The target was the bacterial small ribosomal subunit protein uS15.

Target sequence: MSISLARKADVRKDHGRHDSDTGSPEVQIAVLTDRIKTLQDHFADHKHDHSSRRGLLAMVSRRNSLLRYLQRKNRDSYLETIKKLGLRK

Starting minibinder sequence: SIEEENALEDALLETFRSNYKLLGKFFEEAKEEYKDDPNSREVREDEREFRKFLRISREQKEAIERRRRANQ

All structures and binding effects described here were predicted computationally, and none was measured.

## Round 1

Introduced into the starting binder, E33D/I56D was predicted to be neutral for binding. In helix 1, the shorter Asp33 still reached target His50 but lost the salt bridge to Arg53. In helix 2, Asp56 exchanged packing against target Asn64 and Ser65 for a salt bridge to Arg68. Losses and gains may have cancelled, and neither substitution was kept.

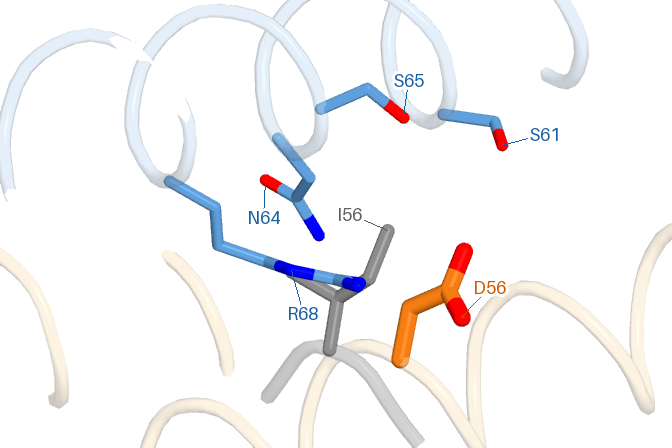
I56D near target Ser61, Asn64, Ser65 and Arg68, with the old side chain gray, the new one orange and target residues blue. In every panel, a dashed line is a polar contact in that particular model; only those that persist from model to model count as bonds in the text.

## Round 2

With E9Y, the binder ranked alongside the incumbent, still the starting design, in predicted binding. Glu9 in helix 1 had paired with target Arg75 and hydrogen-bonded to Tyr78. The tyrosine instead lay against target Leu79, perhaps compensating through hydrophobic contact. It was not retained.

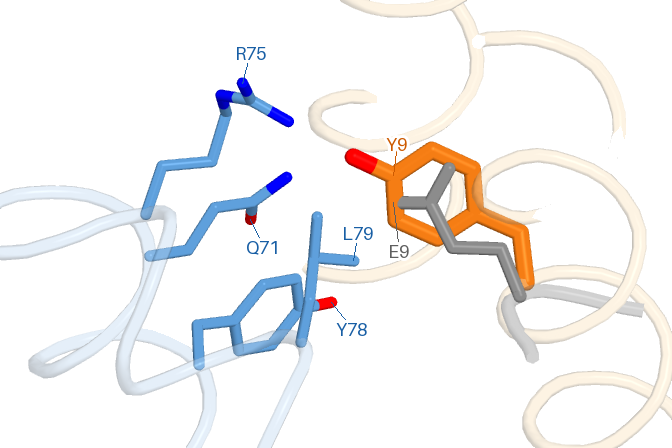
E9Y beside target Gln71, Arg75, Tyr78 and Leu79.

## Round 3

With E14D in place, the binder was expected to bind about as well. Glu14 in helix 1 had only grazed target Arg88, so little was lost when the shorter aspartate made no lasting contact. The incumbent stood.

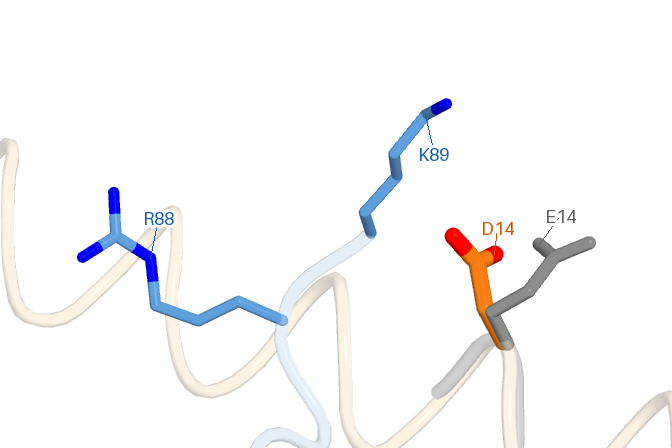
E14D near target Arg88 and Lys89.

## Round 4

Predicted affinity following E29N was essentially unchanged. The neutral amide gave up the salt bridge from helix 1 to target Arg53, suggesting that this pairing was dispensable in the starting design. Glu29 remained.

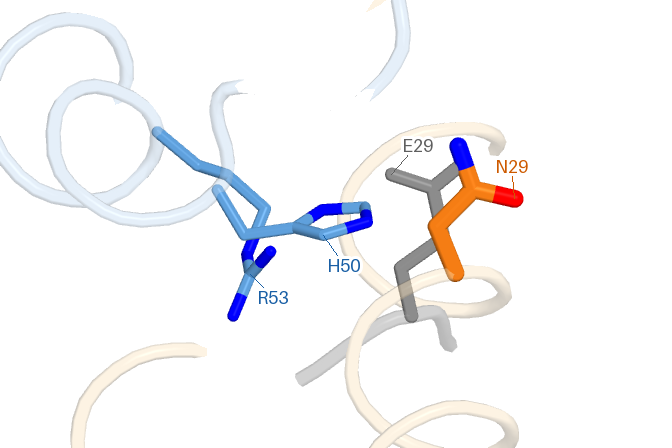
E29N near target His50 and Arg53.

## Round 5

All told, the L23Y/E29L variant was modelled to bind no differently and was set aside. In helix 1, Tyr23 added target Leu56 to the leucine's contacts with Leu57 and Val60, while Leu29 forfeited the salt bridge to target Arg53. Opposing effects could have masked each other.

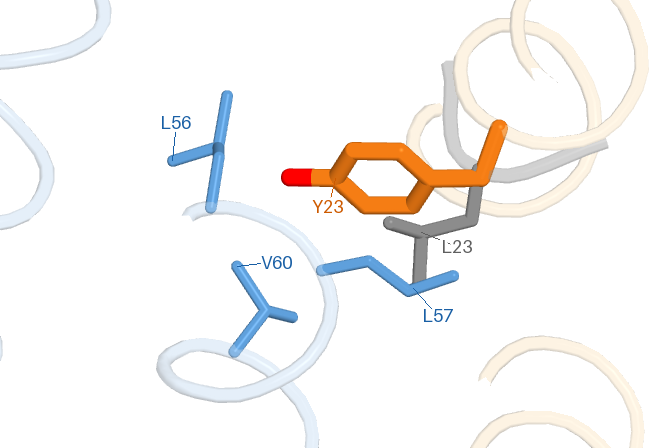
L23Y beside target Leu56, Leu57 and Val60.

## Round 6

Introduced into helix 2, E49F was computed to be a neutral change. Glu49 had touched target Leu57 and made a backbone hydrogen bond with Ser61. The ring lay across target Arg54, Leu57 and Ala58 without that bond, apparently an even exchange, and was not adopted.

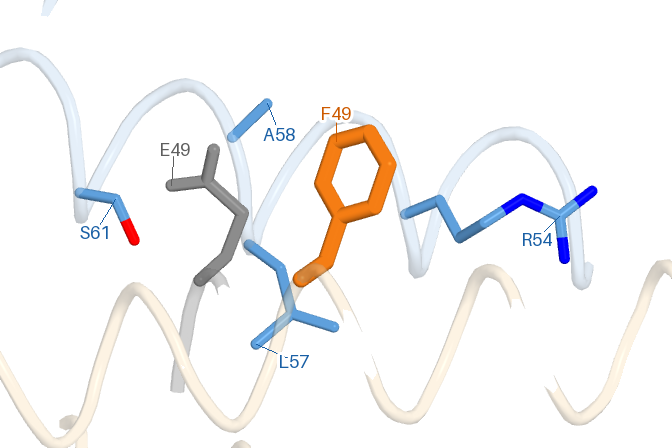
E49F beside target Arg54, Leu57, Ala58 and Ser61.

## Round 7

With L23Y alone, the binder ranked above the incumbent in predicted binding and replaced it. Packing at this position shifted from target Leu57 and Val60 to Leu56 and Leu57, and binder Glu42 gained a salt bridge to target Arg54. The larger ring plausibly suited this hydrophobic patch, which suggested that E29L had offset its benefit in round 5.

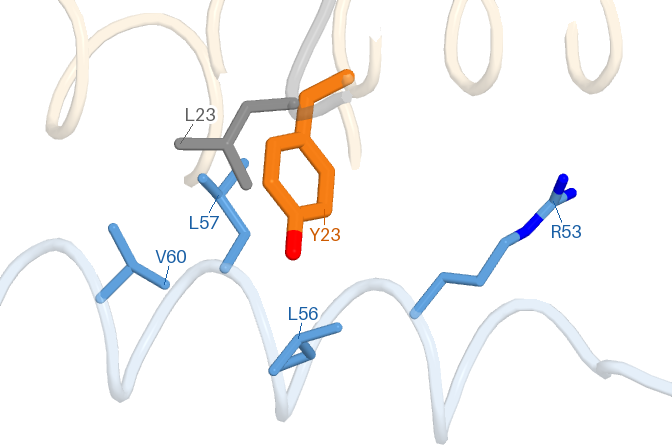
L23Y among target Arg53, Leu56, Leu57 and Val60.

## Round 8

With F53Q in place, the binder was expected to bind far worse. Phe53 in helix 2 had covered target Leu57 and Val60, whereas glutamine hydrogen-bonded to Ser61 and Asn64. Polar bonds, which compete with water, seemed a poor replacement for aromatic packing. Phe53 stayed.

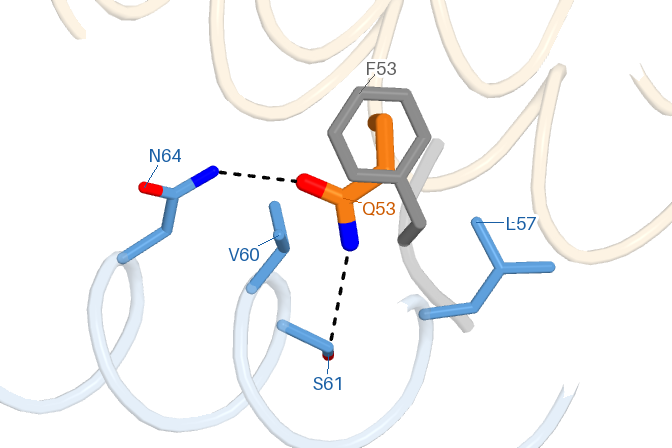
F53Q near target Leu57, Val60, Ser61 and Asn64.

## Round 9

Computed affinity following E33T/E49Y was lower, and the pair was dropped. Thr33 lost the glutamate's hydrogen bond to target His50. Tyr49 preserved contact with target Arg54 and Leu57, but binder Glu45 lost its salt bridge to that arginine. Neither substitution could be blamed individually.

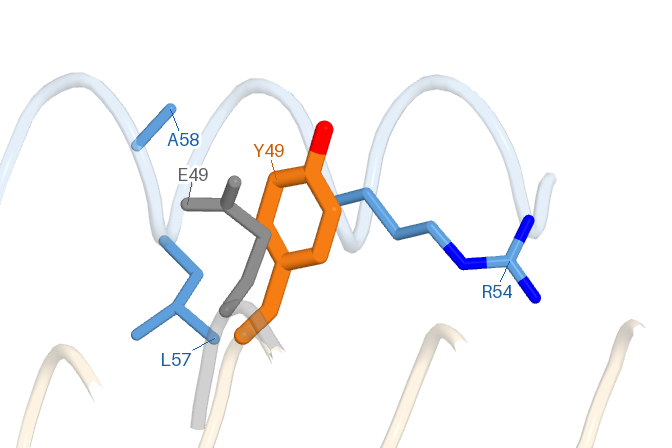
E49Y beside target Arg54, Leu57 and Ala58.

## Round 10

Overall, the E5M variant was predicted to bind much more weakly and was discarded. Glu5, early in helix 1, had formed a salt bridge with target Arg75 and rested against Leu79. The variant could not be placed reliably on the target, so an anchoring role for the charge remained an inference.

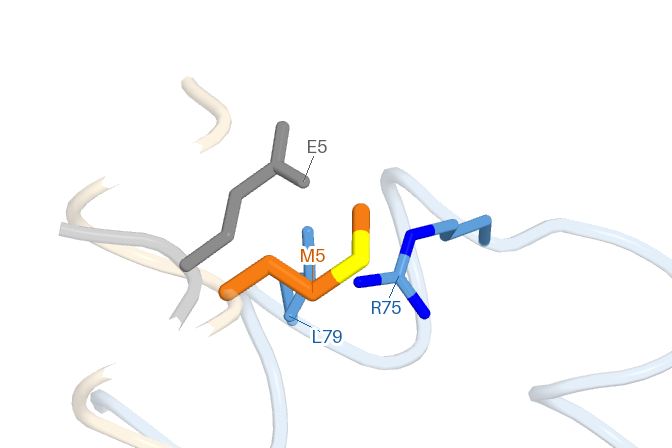
E5M, overlaid on the earlier design's pose, near target Arg75 and Leu79.

## Round 11

Introduced into helix 1, S18K was a predicted improvement for binding and was carried forward. Ser18 had made no persistent contact, and lysine only brushed target Arg88 and Lys89, both of like charge. Binder Phe26 regained contact with target Phe43, but the contacts did not clearly explain the gain.

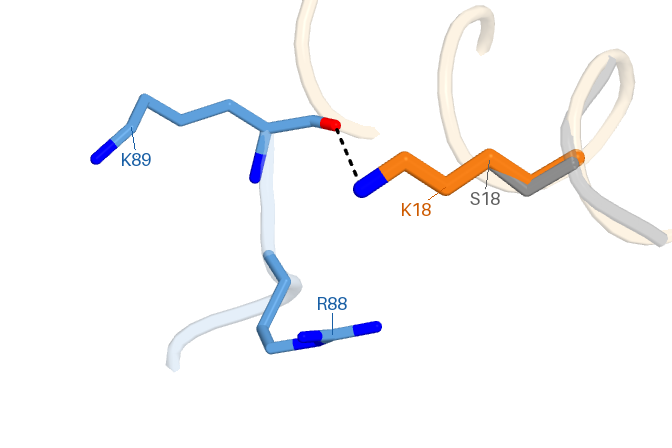
S18K near target Arg88 and Lys89.

## Round 12

With N19E/A30V, the binder ranked above the incumbent in modelled binding, and both helix 1 substitutions were kept. Where Asn19 had skimmed target Val60, Glu19 packed against it and formed a salt bridge with Arg63. The bulkier Val30 settled against target His50, and binder Tyr23 gained a hydrogen bond to target Gln40. Either charge pairing or closer packing could have helped.

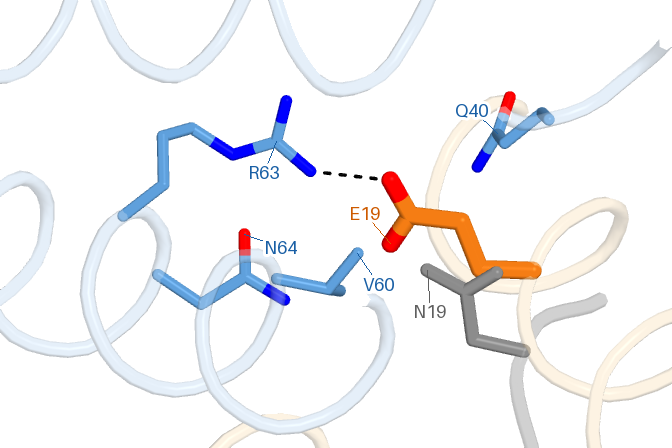
N19E among target Gln40, Val60, Arg63 and Asn64.

## Round 13

With E19H/F53V in place, the binder was expected to bind far worse, so the incumbent stood. His19 lost the salt bridge to target Arg63. Val53 still reached target Leu57 and Val60, but offered less surface than phenylalanine. Both changes may have contributed.

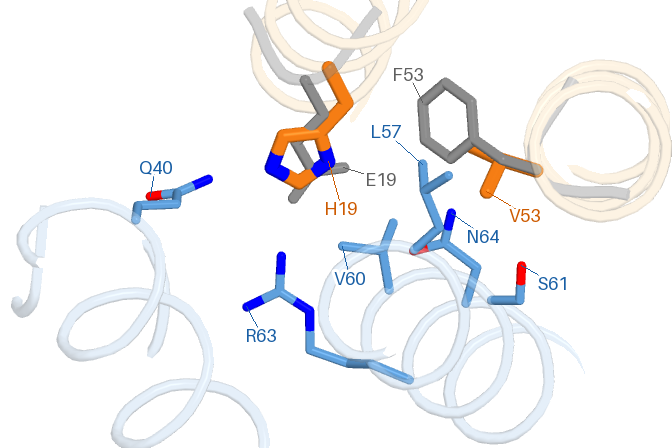
E19H/F53V with target Gln40, Leu57, Val60, Ser61, Arg63 and Asn64.

## Round 14

Predicted affinity following L8Y/E42K was lower, and neither substitution was kept. Leu8 in helix 1 had nestled among target Leu79, Ile82 and Lys83, and tyrosine no longer reached Leu79. In helix 2, Lys42 replaced a salt bridge to target Arg54 with a potentially repulsive charge. The two effects were not separated.

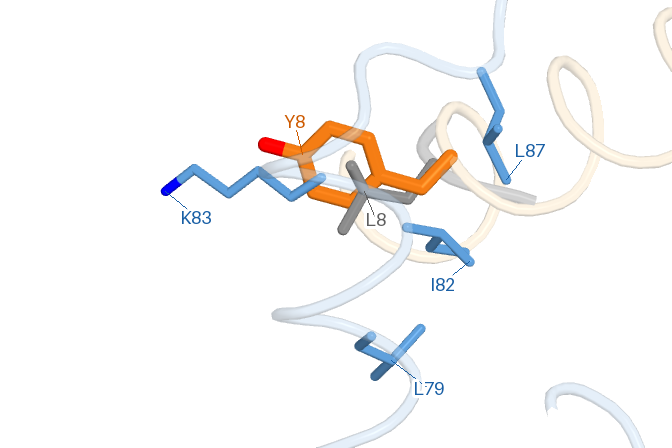
L8Y beside target Leu79, Ile82, Lys83 and Leu87.

## Round 15

All told, the Y20E/Y23L variant was computed to bind more weakly and was rejected. Neither side chain at binder position 20 engaged the target consistently. Leu23 kept the hydrophobic contacts but could not hydrogen-bond to target Gln40. This fitted the preference for tyrosine in round 7, although Y20E may also have mattered.

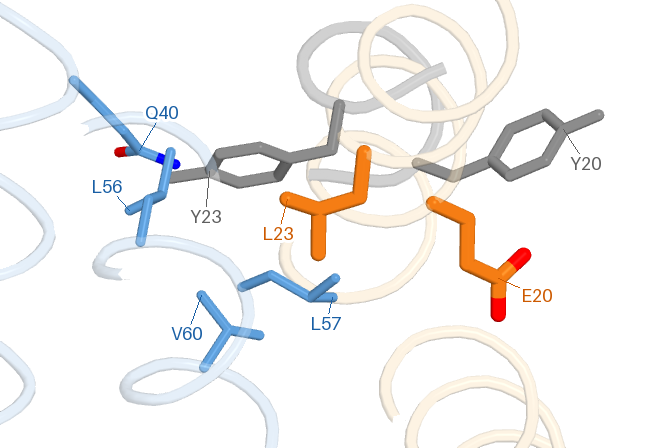
Y20E/Y23L with target Gln40, Leu56, Leu57 and Val60.

## Round 16

Introduced into the incumbent, E29Y was a predicted setback and was not retained. Tyrosine kept contact with target Lys47 and hydrogen-bonded to His48 in the same loop, but lost the salt bridge to Arg53. Since E29N had been neutral, the ring's bulk or the altered background may have mattered beyond charge alone.

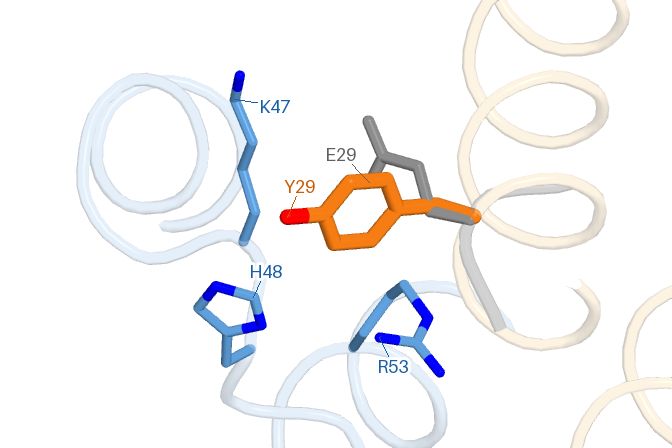
E29Y near target Lys47, His48 and Arg53.

## Round 17

With E9V, the binder ranked far below the incumbent in predicted binding. The links to target Arg75 and Tyr78 disappeared, as did the hydrogen bond from binder Gln60 to that tyrosine. Unlike the aromatic ring in round 2, valine was probably too small to compensate against target Leu79. Glu9 stayed.

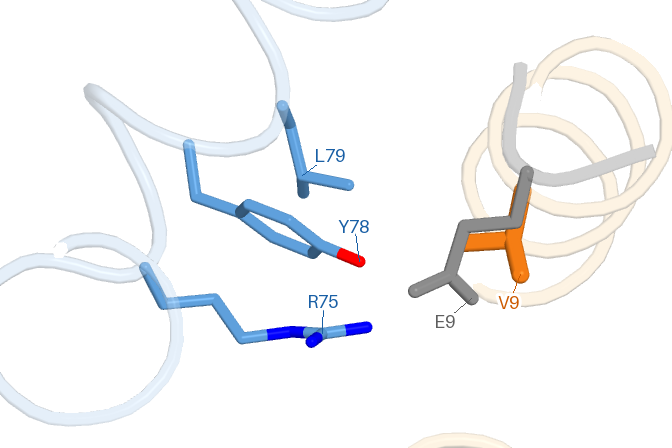
E9V beside target Arg75, Tyr78 and Leu79.

## Round 18

With F53L in place, the binder was expected to bind worse, and the incumbent remained. Leucine lost target Leu57 and made only glancing contact with Val60, Ser61 and Asn64. Hydrophobicity alone seemed insufficient without the reach of the phenyl ring.

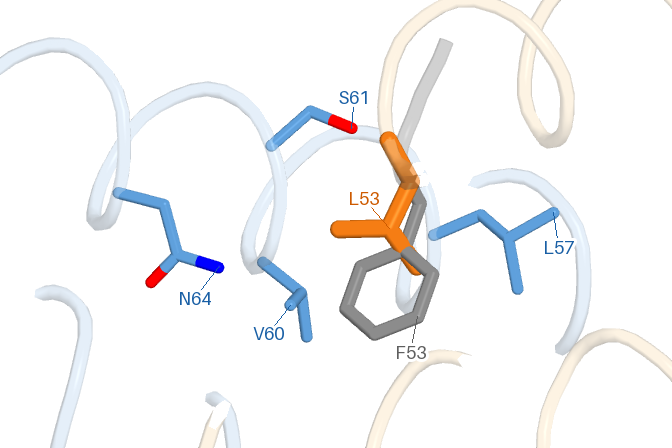
F53L near target Leu57, Val60, Ser61 and Asn64.

## Round 19

Modelled affinity following D46T was higher, and the substitution was kept. Thr46 in helix 2 still lay against target Arg54 despite losing the aspartate's salt bridge, while binder Phe26 gained contact with target Leu56. Less crowding of negative charge among binder Glu42, Glu45 and Glu49 might have helped, but the contacts left the cause unclear.

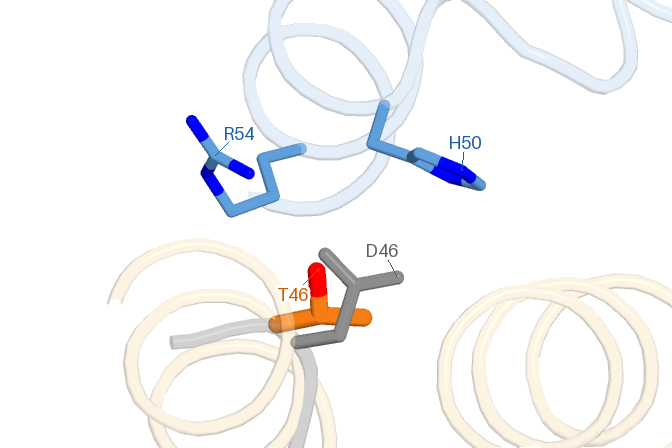
D46T near target His50 and Arg54.

## Final design

The best design carried S18K/N19E/L23Y/A30V/D46T. It ranked far above the starting binder in predicted binding, and its interface was modelled with confidence.

Final sequence: SIEEENALEDALLETFRKEYKLYGKFFEEVKEEYKDDPNSREVRETEREFRKFLRISREQKEAIERRRRANQ

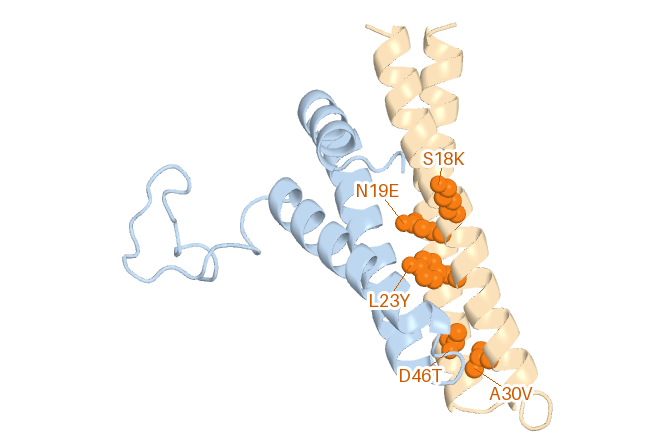
The final complex, with the target pale blue, the binder pale orange and side chains that differ from the start as orange spheres.

The predictions favored an aromatic core, with binder Tyr23 and Phe53 together covering target Leu56, Leu57 and Val60. Around it, they favored binder glutamates facing target arginines: Glu5 and Glu9 at Arg75, Glu19 at Arg63, Glu29 at Arg53 and Glu42 at Arg54. Aliphatic side chains served at binder position 8, against target Leu79 and Ile82, and at position 30, against target His50. Support for positions 8, 19, 30 and 42 came only from paired substitutions.

Not every salt bridge was needed, since threonine outranked aspartate at binder position 46, and Lys18 helped with little direct contact. The changes to avoid, according to the predictions, were smaller or polar residues at binder position 53, tyrosine at position 29, and removal of Glu5 or Glu9 without a compensating contact.